A Nanobody Against a DUF2249 Domain, Round by Round

The target is a DUF2249 domain-containing protein from Halorhabdus, with this sequence: MPTTTLDLRDVPPPERHPKIHDAFENLESGEALQIVNDHEPKPLFYEFQAEVESFDADRYEVERRGDGEFLATLPKK
The starting binder is a nanobody, numbered straight along its chain: QVQLVESGGGLVQAGGSLRLSCAASGLTISTNGTGWFRQAPGKEREFVAAINAGGSTYYADSVKGRFTISRDNSKNTQYLQMNSLKPEDTAVYYCAADPSGYIDYIDTIDYWGQGTQVTVSS

This is the structural model for those sequences.
């Protein structure tokens, strides 16, 4: 599954939301956005589920790495 | 200075209802992302519901269909209507607000209330 990675730890908090949504909108069908952060993005997941019809919530994945890093994969239908 | 003050918590029987309020001062809820999180003893604080500056609402799966978030901008107050309460809903509920206009990640939320206890007896 082709992925585009966005590391939020390098992004000032006010810029995060528009960057995430822009990156997801720029995906083609069957691609995924991968987000790196220090926490699992639970509110973000529920926002996408509610607001973004092309988000494939059933294939959403979160990987917790040993260094406190979370890798969330948001697939586009 | 920004202050978020929760009220409306208490003890209720399973199947009952409660309405939480969060009155804000020092910020305008209509231009903030606002929401509710909760923390049960021995557990991490978890997302419950949010409303962004644009008015869109979203909920954790565990509360969908039972909880409704809303706000009254003229009172600078947000609300959480909690229906069909279960013992699993027992927690301290925290009001949250963020000037970005969104509630995306717990770790970037700028403002928190002190919390209000909700206890649901079986």
């Amino acid at each position: 599954m082709p992925t585009t990675t966005l590391d939020l730890r390098d992004v000032p908090p006010p810029e995060r939301h528009p960057k995430i949504h822009d990156a997801f909108e720029n995906l083609e069908s069957g691609e995924a956005l991968q987000i790196v952060n220090d926490h699992e993005p639970k509110p973000l997941f529920y926002e996408f589920q509610a607001e973004v019809e092309s988000f494939d919530a059933d294939r959403y994945e979160v990987e917790r790495r040993g260094d406190g890093e979370f890798l969330a994969t948001l697939p586009k239908k | 200075q920004v202050q978020l003050v929760e009220s409306g918590g208490g003890l209720v029987q399973a199947g009952g209802s409660l309405r939480l309020s969060c009155a804000a001062s020092g910020l305008t809820i209509s231009t903030n992302g606002t929401g509710w999180f909760r923390q049960a003893p021995g557990k991490e604080r978890e997302f419950v519901a949010a409303i962004n500056a644009g008015g869109s609402t979203y909920y954790a799966d565990s509360v969908k269909g039972r909880f409704t978030i809303s706000r009254d901008n003229s009172k600078n107050t947000q609300y959480l209507q909690m229906n069909s309460l279960k013992p699993e809903d027992t927690a301290v509920y925290y009001c949250a607000a963020d000037p970005s206009g969104y509630i995306d990640y717990i770790d970037t939320i700028d403002y928190w209330g002190q919390g209000t206890q909700v206890t649901v007896s079986s």
Every structure and every verdict on binding here is a computed prediction, drawn from a modelled interface and not from a measurement.

The first round put arginine in place of Ser56, aspartate in place of Ile106, serine in place of Asp107 and glutamate in place of Thr108. The set came out far behind in the prediction, and the starting nanobody remained the working design. Ser56, in the second binding loop (CDR2), had rested against the target's Glu51. The other three sit in the long third loop (CDR3), where Ile106 and Asp107 touched the target's His39 and Thr108 lay against its Pro13 and Arg16. The model gave no reliable placement for the new side chains. One possible reason is that aspartate gives up the greasy surface of Ile106, though the round cannot separate the four mutations.

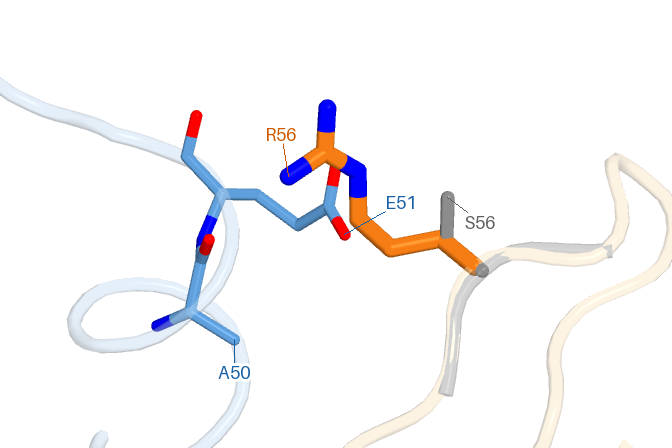
Arginine in place of Ser56, laid onto the earlier pose, with the old side chain gray, the new one orange and the target's Ala50 and Glu51 blue. The close-ups each come from a single predicted structure, whose polar contacts are dashed; the description keeps to bonds found in a majority of the models.

The second round stayed within CDR3: serine in place of Asp104, tryptophan in place of Tyr105, glycine in place of Asp107 and asparagine in place of Thr108. Together they were predicted to be harmful, and none was kept. Tyr105 had been the broadest contact, lying against the target's Leu8, Asn37, His39, Glu40, Pro41 and Leu44. Trp105 packed only on His39 and Pro43, although it gained hydrogen bonds to Asn37 and His39. Ser104 kept its backbone pairing with Leu44 and gained a hydrogen bond to Glu47, but lost Asp104's contacts with His17. Asn108 made only glancing contact with Arg16. Tryptophan's extra bulk may not suit the space that tyrosine filled.

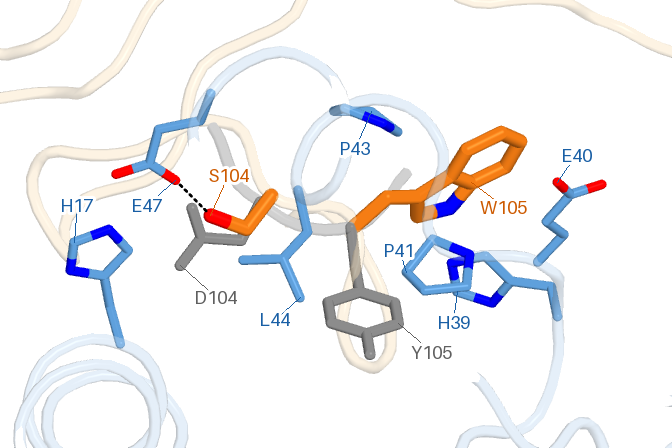
Tryptophan in place of Tyr105 and serine in place of Asp104, near the target's His17, His39, Pro41, Pro43, Leu44 and Glu47.

Next came threonine in place of Ser56, phenylalanine in place of Tyr102, leucine in place of Ile103 and threonine in place of Asp107. This round fell far behind in the prediction, so the working design was unchanged. Before the change, Ser56 touched the target's Glu51, Tyr102 lay on His17, Ile103 on Pro43 and Asp107 on His39. All four are fairly modest substitutions, yet the model no longer settled on a dependable arrangement. The earlier contacts do not explain so large a drop.

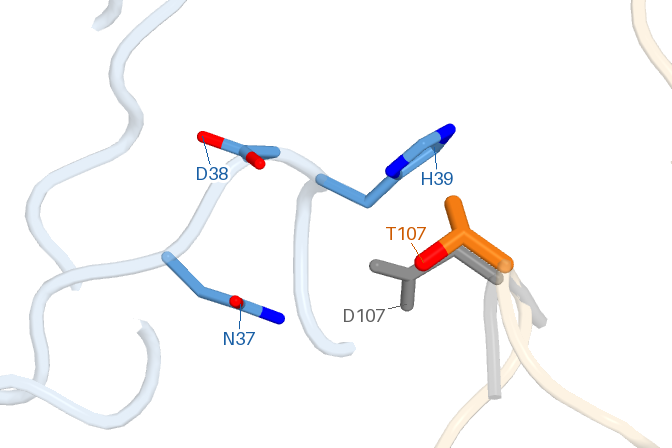
Threonine in place of Asp107, laid onto the earlier pose, near the target's Asn37, Asp38 and His39.

The fourth round placed isoleucine at Tyr58, valine at Tyr102 and glycine at Asp104. It was predicted to be very harmful, and the working design stood. Tyr58, in CDR2, had covered the target's Pro43, Tyr46 and Glu47. Tyr102 had rested on His17, while Asp104 had bonded to His17 and paired with Leu44 through its backbone. No trustworthy new contacts could be read. All three replacements are smaller than the originals, so lost contact surface is a plausible cause.

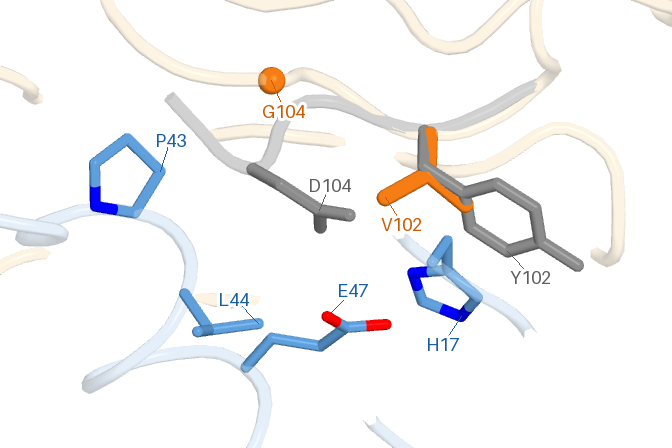
Glycine in place of Asp104 and valine in place of Tyr102, laid onto the earlier pose, near the target's His17, Pro43, Leu44 and Glu47.

In the fifth round, glutamine replaced Asp98, phenylalanine replaced Tyr105 and arginine replaced Asp107. The combination landed far behind in the prediction and was dropped. Asp98 had made no lasting contact with the target, so the interface changes centered on Tyr105, with its six target neighbors, and Asp107, which touched His39. The modelled complex became too uncertain to show what replaced them. Phenylalanine keeps the ring but loses the hydroxyl, while arginine is larger and reverses the charge; that second change may have been the more disruptive, but nothing here isolates it.

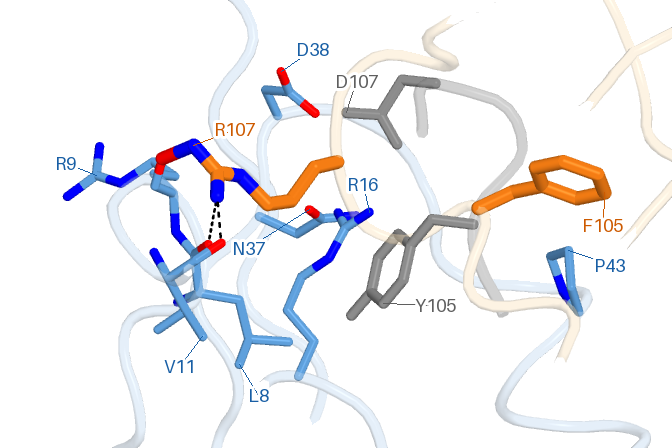
Phenylalanine in place of Tyr105 and arginine in place of Asp107, near the target's Leu8, Arg9, Arg16, Asn37, Asp38 and Pro43.

Round six changed four tyrosines: tryptophan in place of Tyr58, aspartate in place of Tyr59, phenylalanine in place of Tyr102 and threonine in place of Tyr105. The prediction put this version far behind, and the working design carried on unaltered. Tyr58 had covered Pro43, Tyr46 and Glu47 on the target, and Tyr102 had covered His17; Tyr59 had only grazed Tyr46. With no firm placement, the fate of those contacts is unknown. Threonine is probably too small to replace the wide surface of Tyr105, though it was one mutation among four.

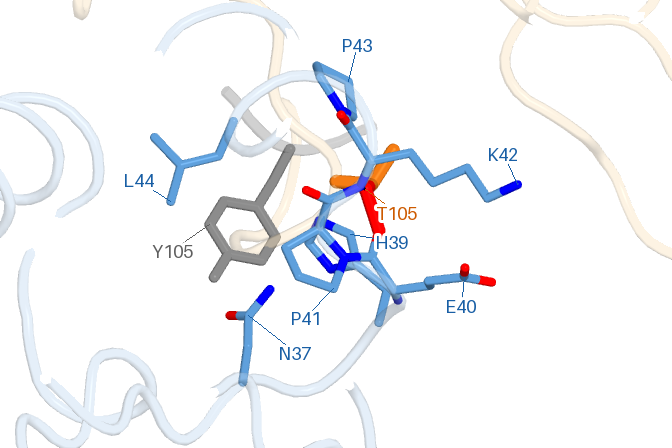
Threonine in place of Tyr105, near the target's Asn37, His39, Glu40, Pro41, Lys42, Pro43 and Leu44.

The seventh round combined lysine in place of Tyr58, glycine in place of Asp104, phenylalanine in place of Tyr105 and glycine in place of Asp107. It was predicted to be severely harmful, and nothing was carried forward. Lysine's positive charge might look suited to the target's Glu47, but Tyr58 had also covered Pro43 and Tyr46. The two glycines removed the side chains that had met His17, Leu44 and His39. The model offered no clear replacement contacts, and this loss of side-chain surface may be part of the reason.

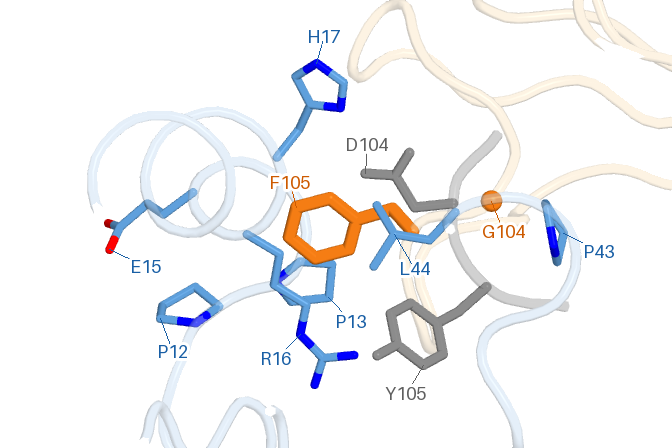
Phenylalanine in place of Tyr105 and glycine in place of Asp104, laid onto the earlier pose, near the target's Pro13, Arg16, His17, Pro43 and Leu44.

Round eight brought isoleucine in place of Asp104, asparagine in place of Asp107 and aspartate in place of Thr108. It came out far ahead in the prediction, and all three mutations entered the working design. Asp104 had bonded to the target's His17 but sat close to Glu47, which is also negative. Ile104 gave up that bond, kept its packing on His17 and Leu44 and its backbone pairing with Leu44, and added contact with Arg16. Asn107 still touched His39 and now hydrogen-bonded to it. Asp108 stayed against Pro13 and Arg16 and formed a salt bridge with Arg16. The gain may reflect better-placed charge: one negative group left Glu47's neighborhood and another arrived beside Arg16. The three mutations share the credit.

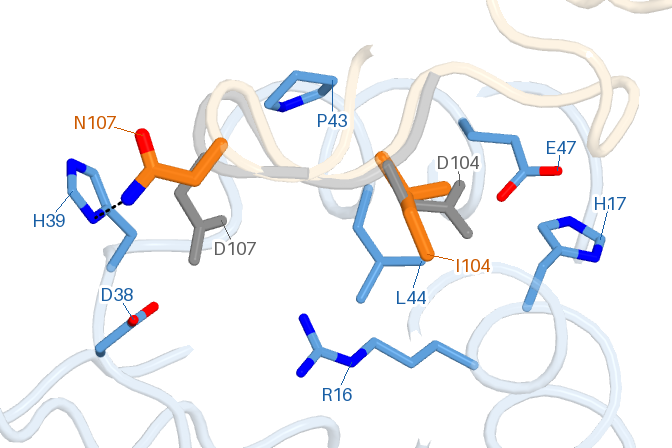
Isoleucine in place of Asp104 and asparagine in place of Asp107, near the target's Arg16, His17, Asp38, His39, Leu44 and Glu47.

The ninth round put tyrosine in place of Asn32, in the first binding loop (CDR1), and returned two positions to their original residues: aspartate in place of Ile104 and threonine in place of Asp108. It was far behind in the prediction, and the working design kept Ile104 and Asp108. Asn32 had made no steady contact. The reversals undid the packing of Ile104 on Arg16, His17 and Leu44 and the salt bridge of Asp108 with Arg16, and no settled pose appeared in exchange. Restoring the less favorable charges is a likely contributor, although the new tyrosine clouds the comparison.

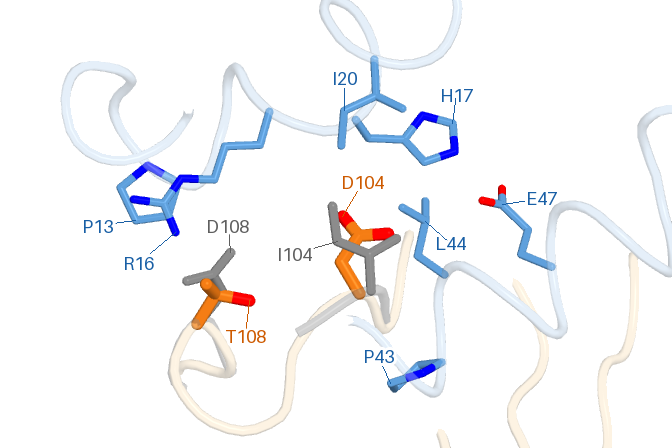
Aspartate in place of Ile104 and threonine in place of Asp108, laid onto the earlier pose, near the target's Pro13, Arg16, His17, Leu44 and Glu47.

For the tenth round, arginine replaced Tyr58, isoleucine replaced Tyr59 and leucine replaced Tyr105. The set was predicted to be very harmful and was discarded. Tyr58 had still been lying over the target's Pro43, Tyr46 and Glu47, and Tyr105 over Leu8, Asn37, His39, Glu40 and Pro41. The new contacts could not be modelled with confidence. Arginine could attract Glu47 but lacks tyrosine's aromatic ring, which may matter beside Pro43 and Tyr46; the round does not show whether Leu105 did any damage.

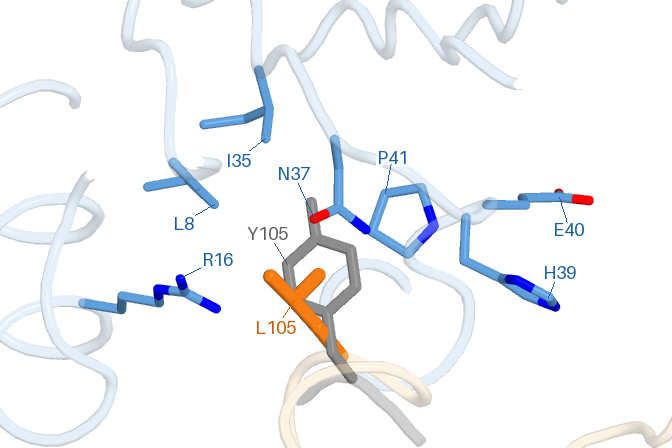
Leucine in place of Tyr105, near the target's Leu8, Arg16, Ile35, Asn37, His39, Glu40 and Pro41.

Round eleven tried glycine in place of Asn52, serine in place of Tyr59 and leucine in place of Ile104. It came out behind in the prediction, by a clear but not extreme margin, and the working design held. Asn52, in CDR2, had hydrogen-bonded to the target's Glu47; Gly52 made no steady contact. Leu104 kept His17, Leu44 and the backbone pairing, but exchanged Arg16 for Glu47. Ser59 only brushed Tyr46, as Tyr59 had, and the binder's framework residue Phe37 lost its contact with Pro43. Glycine has no side chain with which to replace Asn52's bond, a possible part of the cost.

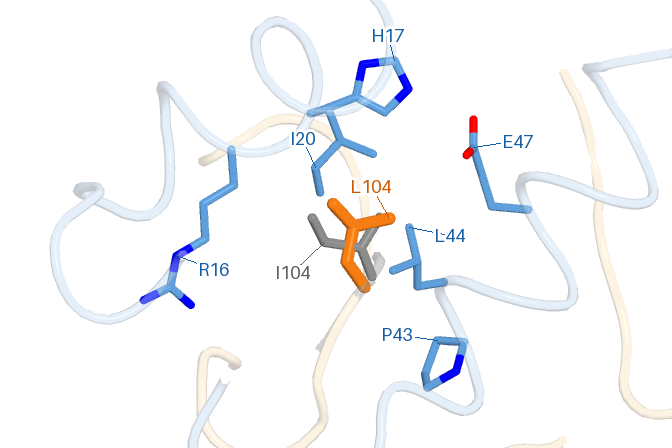
Leucine in place of Ile104, near the target's Arg16, His17, Ile20, Pro43, Leu44 and Glu47.

The twelfth round introduced glutamate in place of Ser100, histidine in place of Ile104, threonine in place of Tyr105 and valine in place of Asp108. It finished far behind in the prediction, leaving the working design intact. Ser100 had merely grazed the target's Pro14, but the other three positions held much of the CDR3 contact. No replacement interface could be read with any certainty. Uncharged valine cannot form Asp108's salt bridge with Arg16, one likely loss among several.

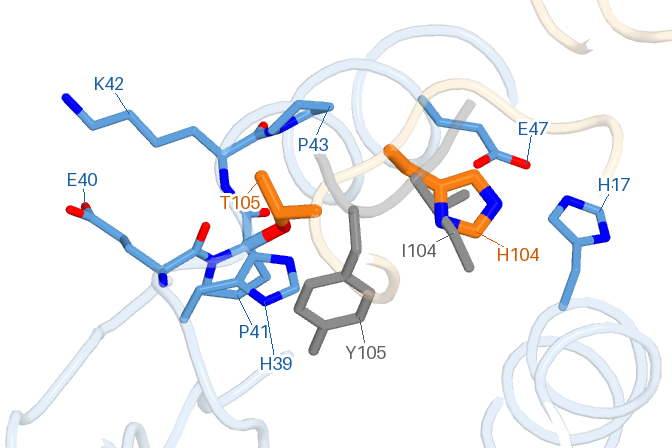
Threonine in place of Tyr105 and histidine in place of Ile104, near the target's His17, His39, Glu40, Pro41, Pro43 and Glu47.

In round thirteen, glycine replaced Ser100, aspartate replaced Ile104, aspartate replaced Asn107 and serine replaced Asp108. The prediction judged the group very harmful, and it was not adopted. Here the new contacts were visible. Asp104 kept His17 and the backbone pairing with Leu44, but lost its packing on Arg16 and Leu44 and again sat near Glu47. Asp107 still bonded to His39 but came close to the target's Asp38. Ser108 touched Pro13 without reaching Arg16, and Ser56 lost its hydrogen bond to Glu51. Negative groups facing negative groups offer a reasonable, if partial, explanation.

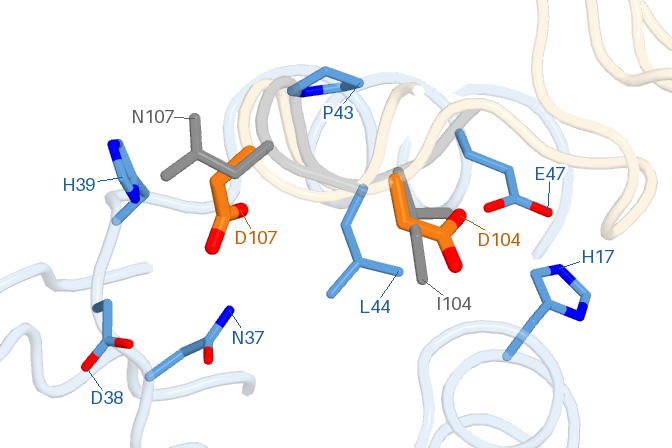
Aspartate in place of Ile104 and of Asn107, near the target's His17, Asn37, Asp38, His39, Leu44 and Glu47.

Round fourteen placed tyrosine at Ser56, lysine at Asn107 and asparagine at Asp108. This trio trailed far behind in the prediction, and the working design was retained. Ser56 had bonded to the target's Glu51, Asn107 to His39 and Asp108 to Arg16. None of the replacements could be placed reliably. Asparagine is close to aspartate in size but carries no charge, so the loss of the salt bridge with Arg16 may have contributed.

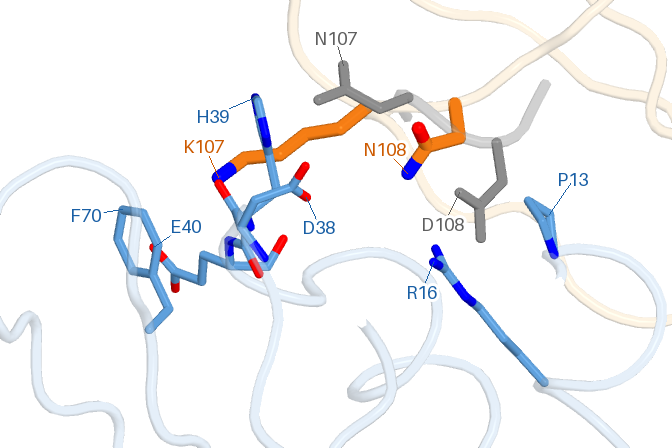
Asparagine in place of Asp108 and lysine in place of Asn107, laid onto the earlier pose, near the target's Pro13, Arg16, Asp38, His39 and Glu40.

The fifteenth round used alanine in place of Tyr58, threonine in place of Ile106 and serine in place of Asp108. It was predicted to be strongly harmful, so the original three residues stayed. They had covered, in turn, Pro43, Tyr46 and Glu47; His39; and Pro13 and Arg16 on the target. The model did not resolve what followed. Alanine is far too small to cover what Tyr58 covered, which may account for some of the loss.

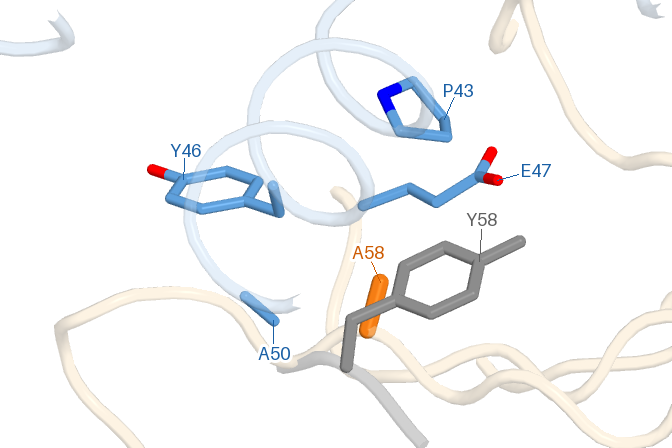
Alanine in place of Tyr58, near the target's Pro43, Tyr46, Glu47 and Ala50.

Round sixteen paired isoleucine in place of Tyr58 with tyrosine in place of Ser100 and methionine in place of Tyr105. It was far behind in the prediction and went no further. Ile58 held on to the target's Pro43 and Glu47 but lost Tyr46. Tyr100 gained packing on Pro13 and Pro14, while Met105 kept Leu8, Asn37 and Pro41 but gave up His39 and Glu40. Elsewhere, Phe37 lost Pro43, Asn52 its bond to Glu47 and Ser56 its packing on Glu51. The new contacts evidently did not compensate in the model, perhaps because isoleucine has no ring to set against Tyr46.

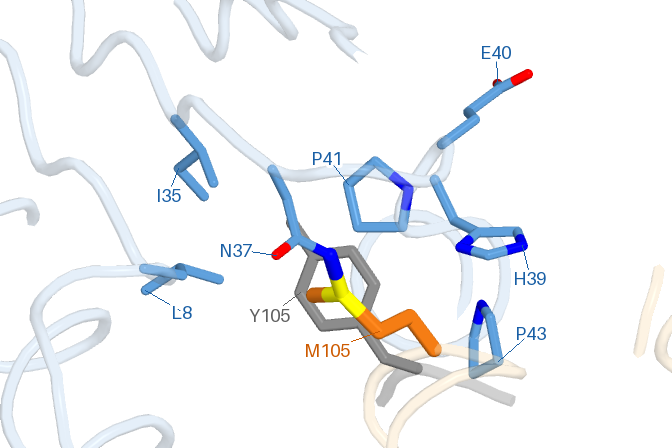
Methionine in place of Tyr105, near the target's Leu8, Ile35, Asn37, His39, Glu40, Pro41 and Pro43.

The seventeenth round set glutamate in place of Asn52, phenylalanine in place of Tyr58, leucine in place of Tyr59 and serine in place of Tyr102. It came out far behind in the prediction, and the working design did not change. Asn52 had bonded to the target's Glu47, Tyr58 had packed beside it and Tyr102 had rested on His17. The resulting arrangement was too uncertain to interpret. Glutamate would bring a second negative charge toward Glu47, a plausible source of trouble, but the other mutations may have contributed too.

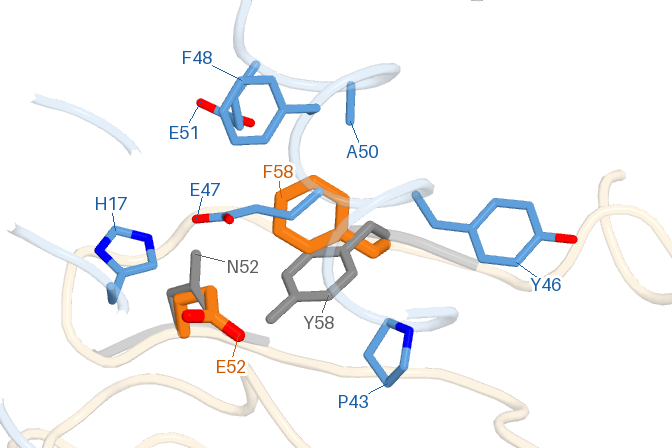
Phenylalanine in place of Tyr58 and glutamate in place of Asn52, laid onto the earlier pose, near the target's His17, Pro43, Tyr46, Glu47 and Glu51.

Round eighteen joined leucine in place of Thr34, phenylalanine in place of Tyr59, glycine in place of Pro99 and leucine in place of Tyr105. Together they were predicted to be helpful, a clear gain, and all four were carried into the working design. Thr34 in CDR1 and Pro99 in CDR3 had made no steady contact, nor did their replacements, and Phe59 only skimmed the target's Tyr46 as before. Leu105 kept Leu8, Asn37 and Pro41 while releasing His39 and Glu40. Asn107 gained a hydrogen bond to Asp38, but Asn52 lost its bond to Glu47 and Tyr58 its packing on Pro43. Leucine's greasy side chain may suit Leu8 and Pro41, yet the contacts do not fully explain the gain.

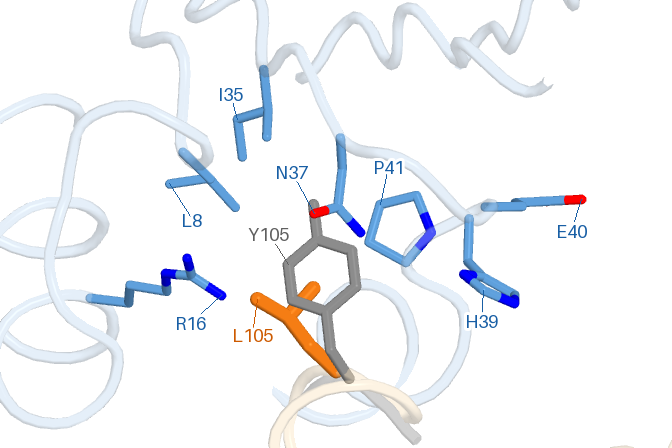
Leucine in place of Tyr105, near the target's Leu8, Arg16, Ile35, Asn37, His39, Glu40 and Pro41.

That version was the best overall, predicted to be far ahead of the starting nanobody, and its sequence is: QVQLVESGGGLVQAGGSLRLSCAASGLTISTNGLGWFRQAPGKEREFVAAINAGGSTYFADSVKGRFTISRDNSKNTQYLQMNSLKPEDTAVYYCAADGSGYIILINDIDYWGQGTQVTVSS

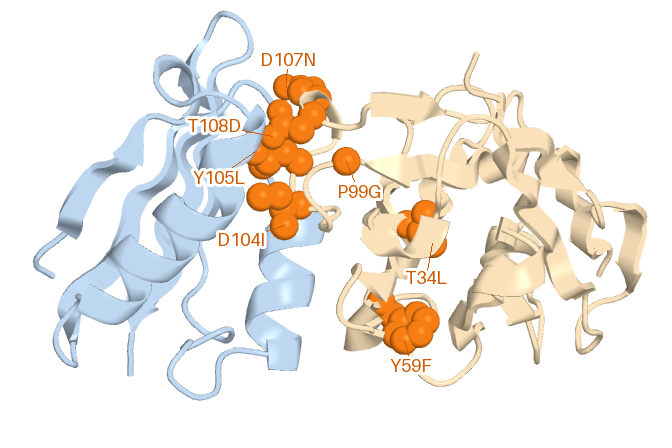
The whole final complex, with the target pale blue, the binder pale orange and the side chains that differ from the start shown as orange spheres.

The predictions favor a binder whose CDR3 carries much of the interface. Position 104 wants a greasy side chain, with isoleucine the best seen, against the target's Arg16, His17 and Leu44; an acid there sits too near Glu47. Position 105 wants a side chain that reaches Leu8, Asn37 and Pro41. Leucine served in the final design, although it also appeared in a set that failed, while threonine, phenylalanine, tryptophan and methionine appeared only in sets that fell behind. At 107, neutral asparagine can bond to the target without placing a negative charge near Asp38. At 108, aspartate suits Arg16; glutamate, also acidic, was tried only in a losing group, so charge alone may not be enough.

Around this core, the predictions favor keeping Tyr58 over Tyr46 and Glu47, Tyr102 on His17 and Ile106 on His39. Every set that altered them fell far behind, though none tested them alone. The framework residues Phe37, Phe47, Ala60, Asp61 and Lys64 also touch the target and were never varied. Things to avoid are acids facing Glu47 or Asp38, the loss of the negative charge beside Arg16, and small replacements for the large side chains in contact. Because the mutations were always tried in groups, these remain leanings rather than rules.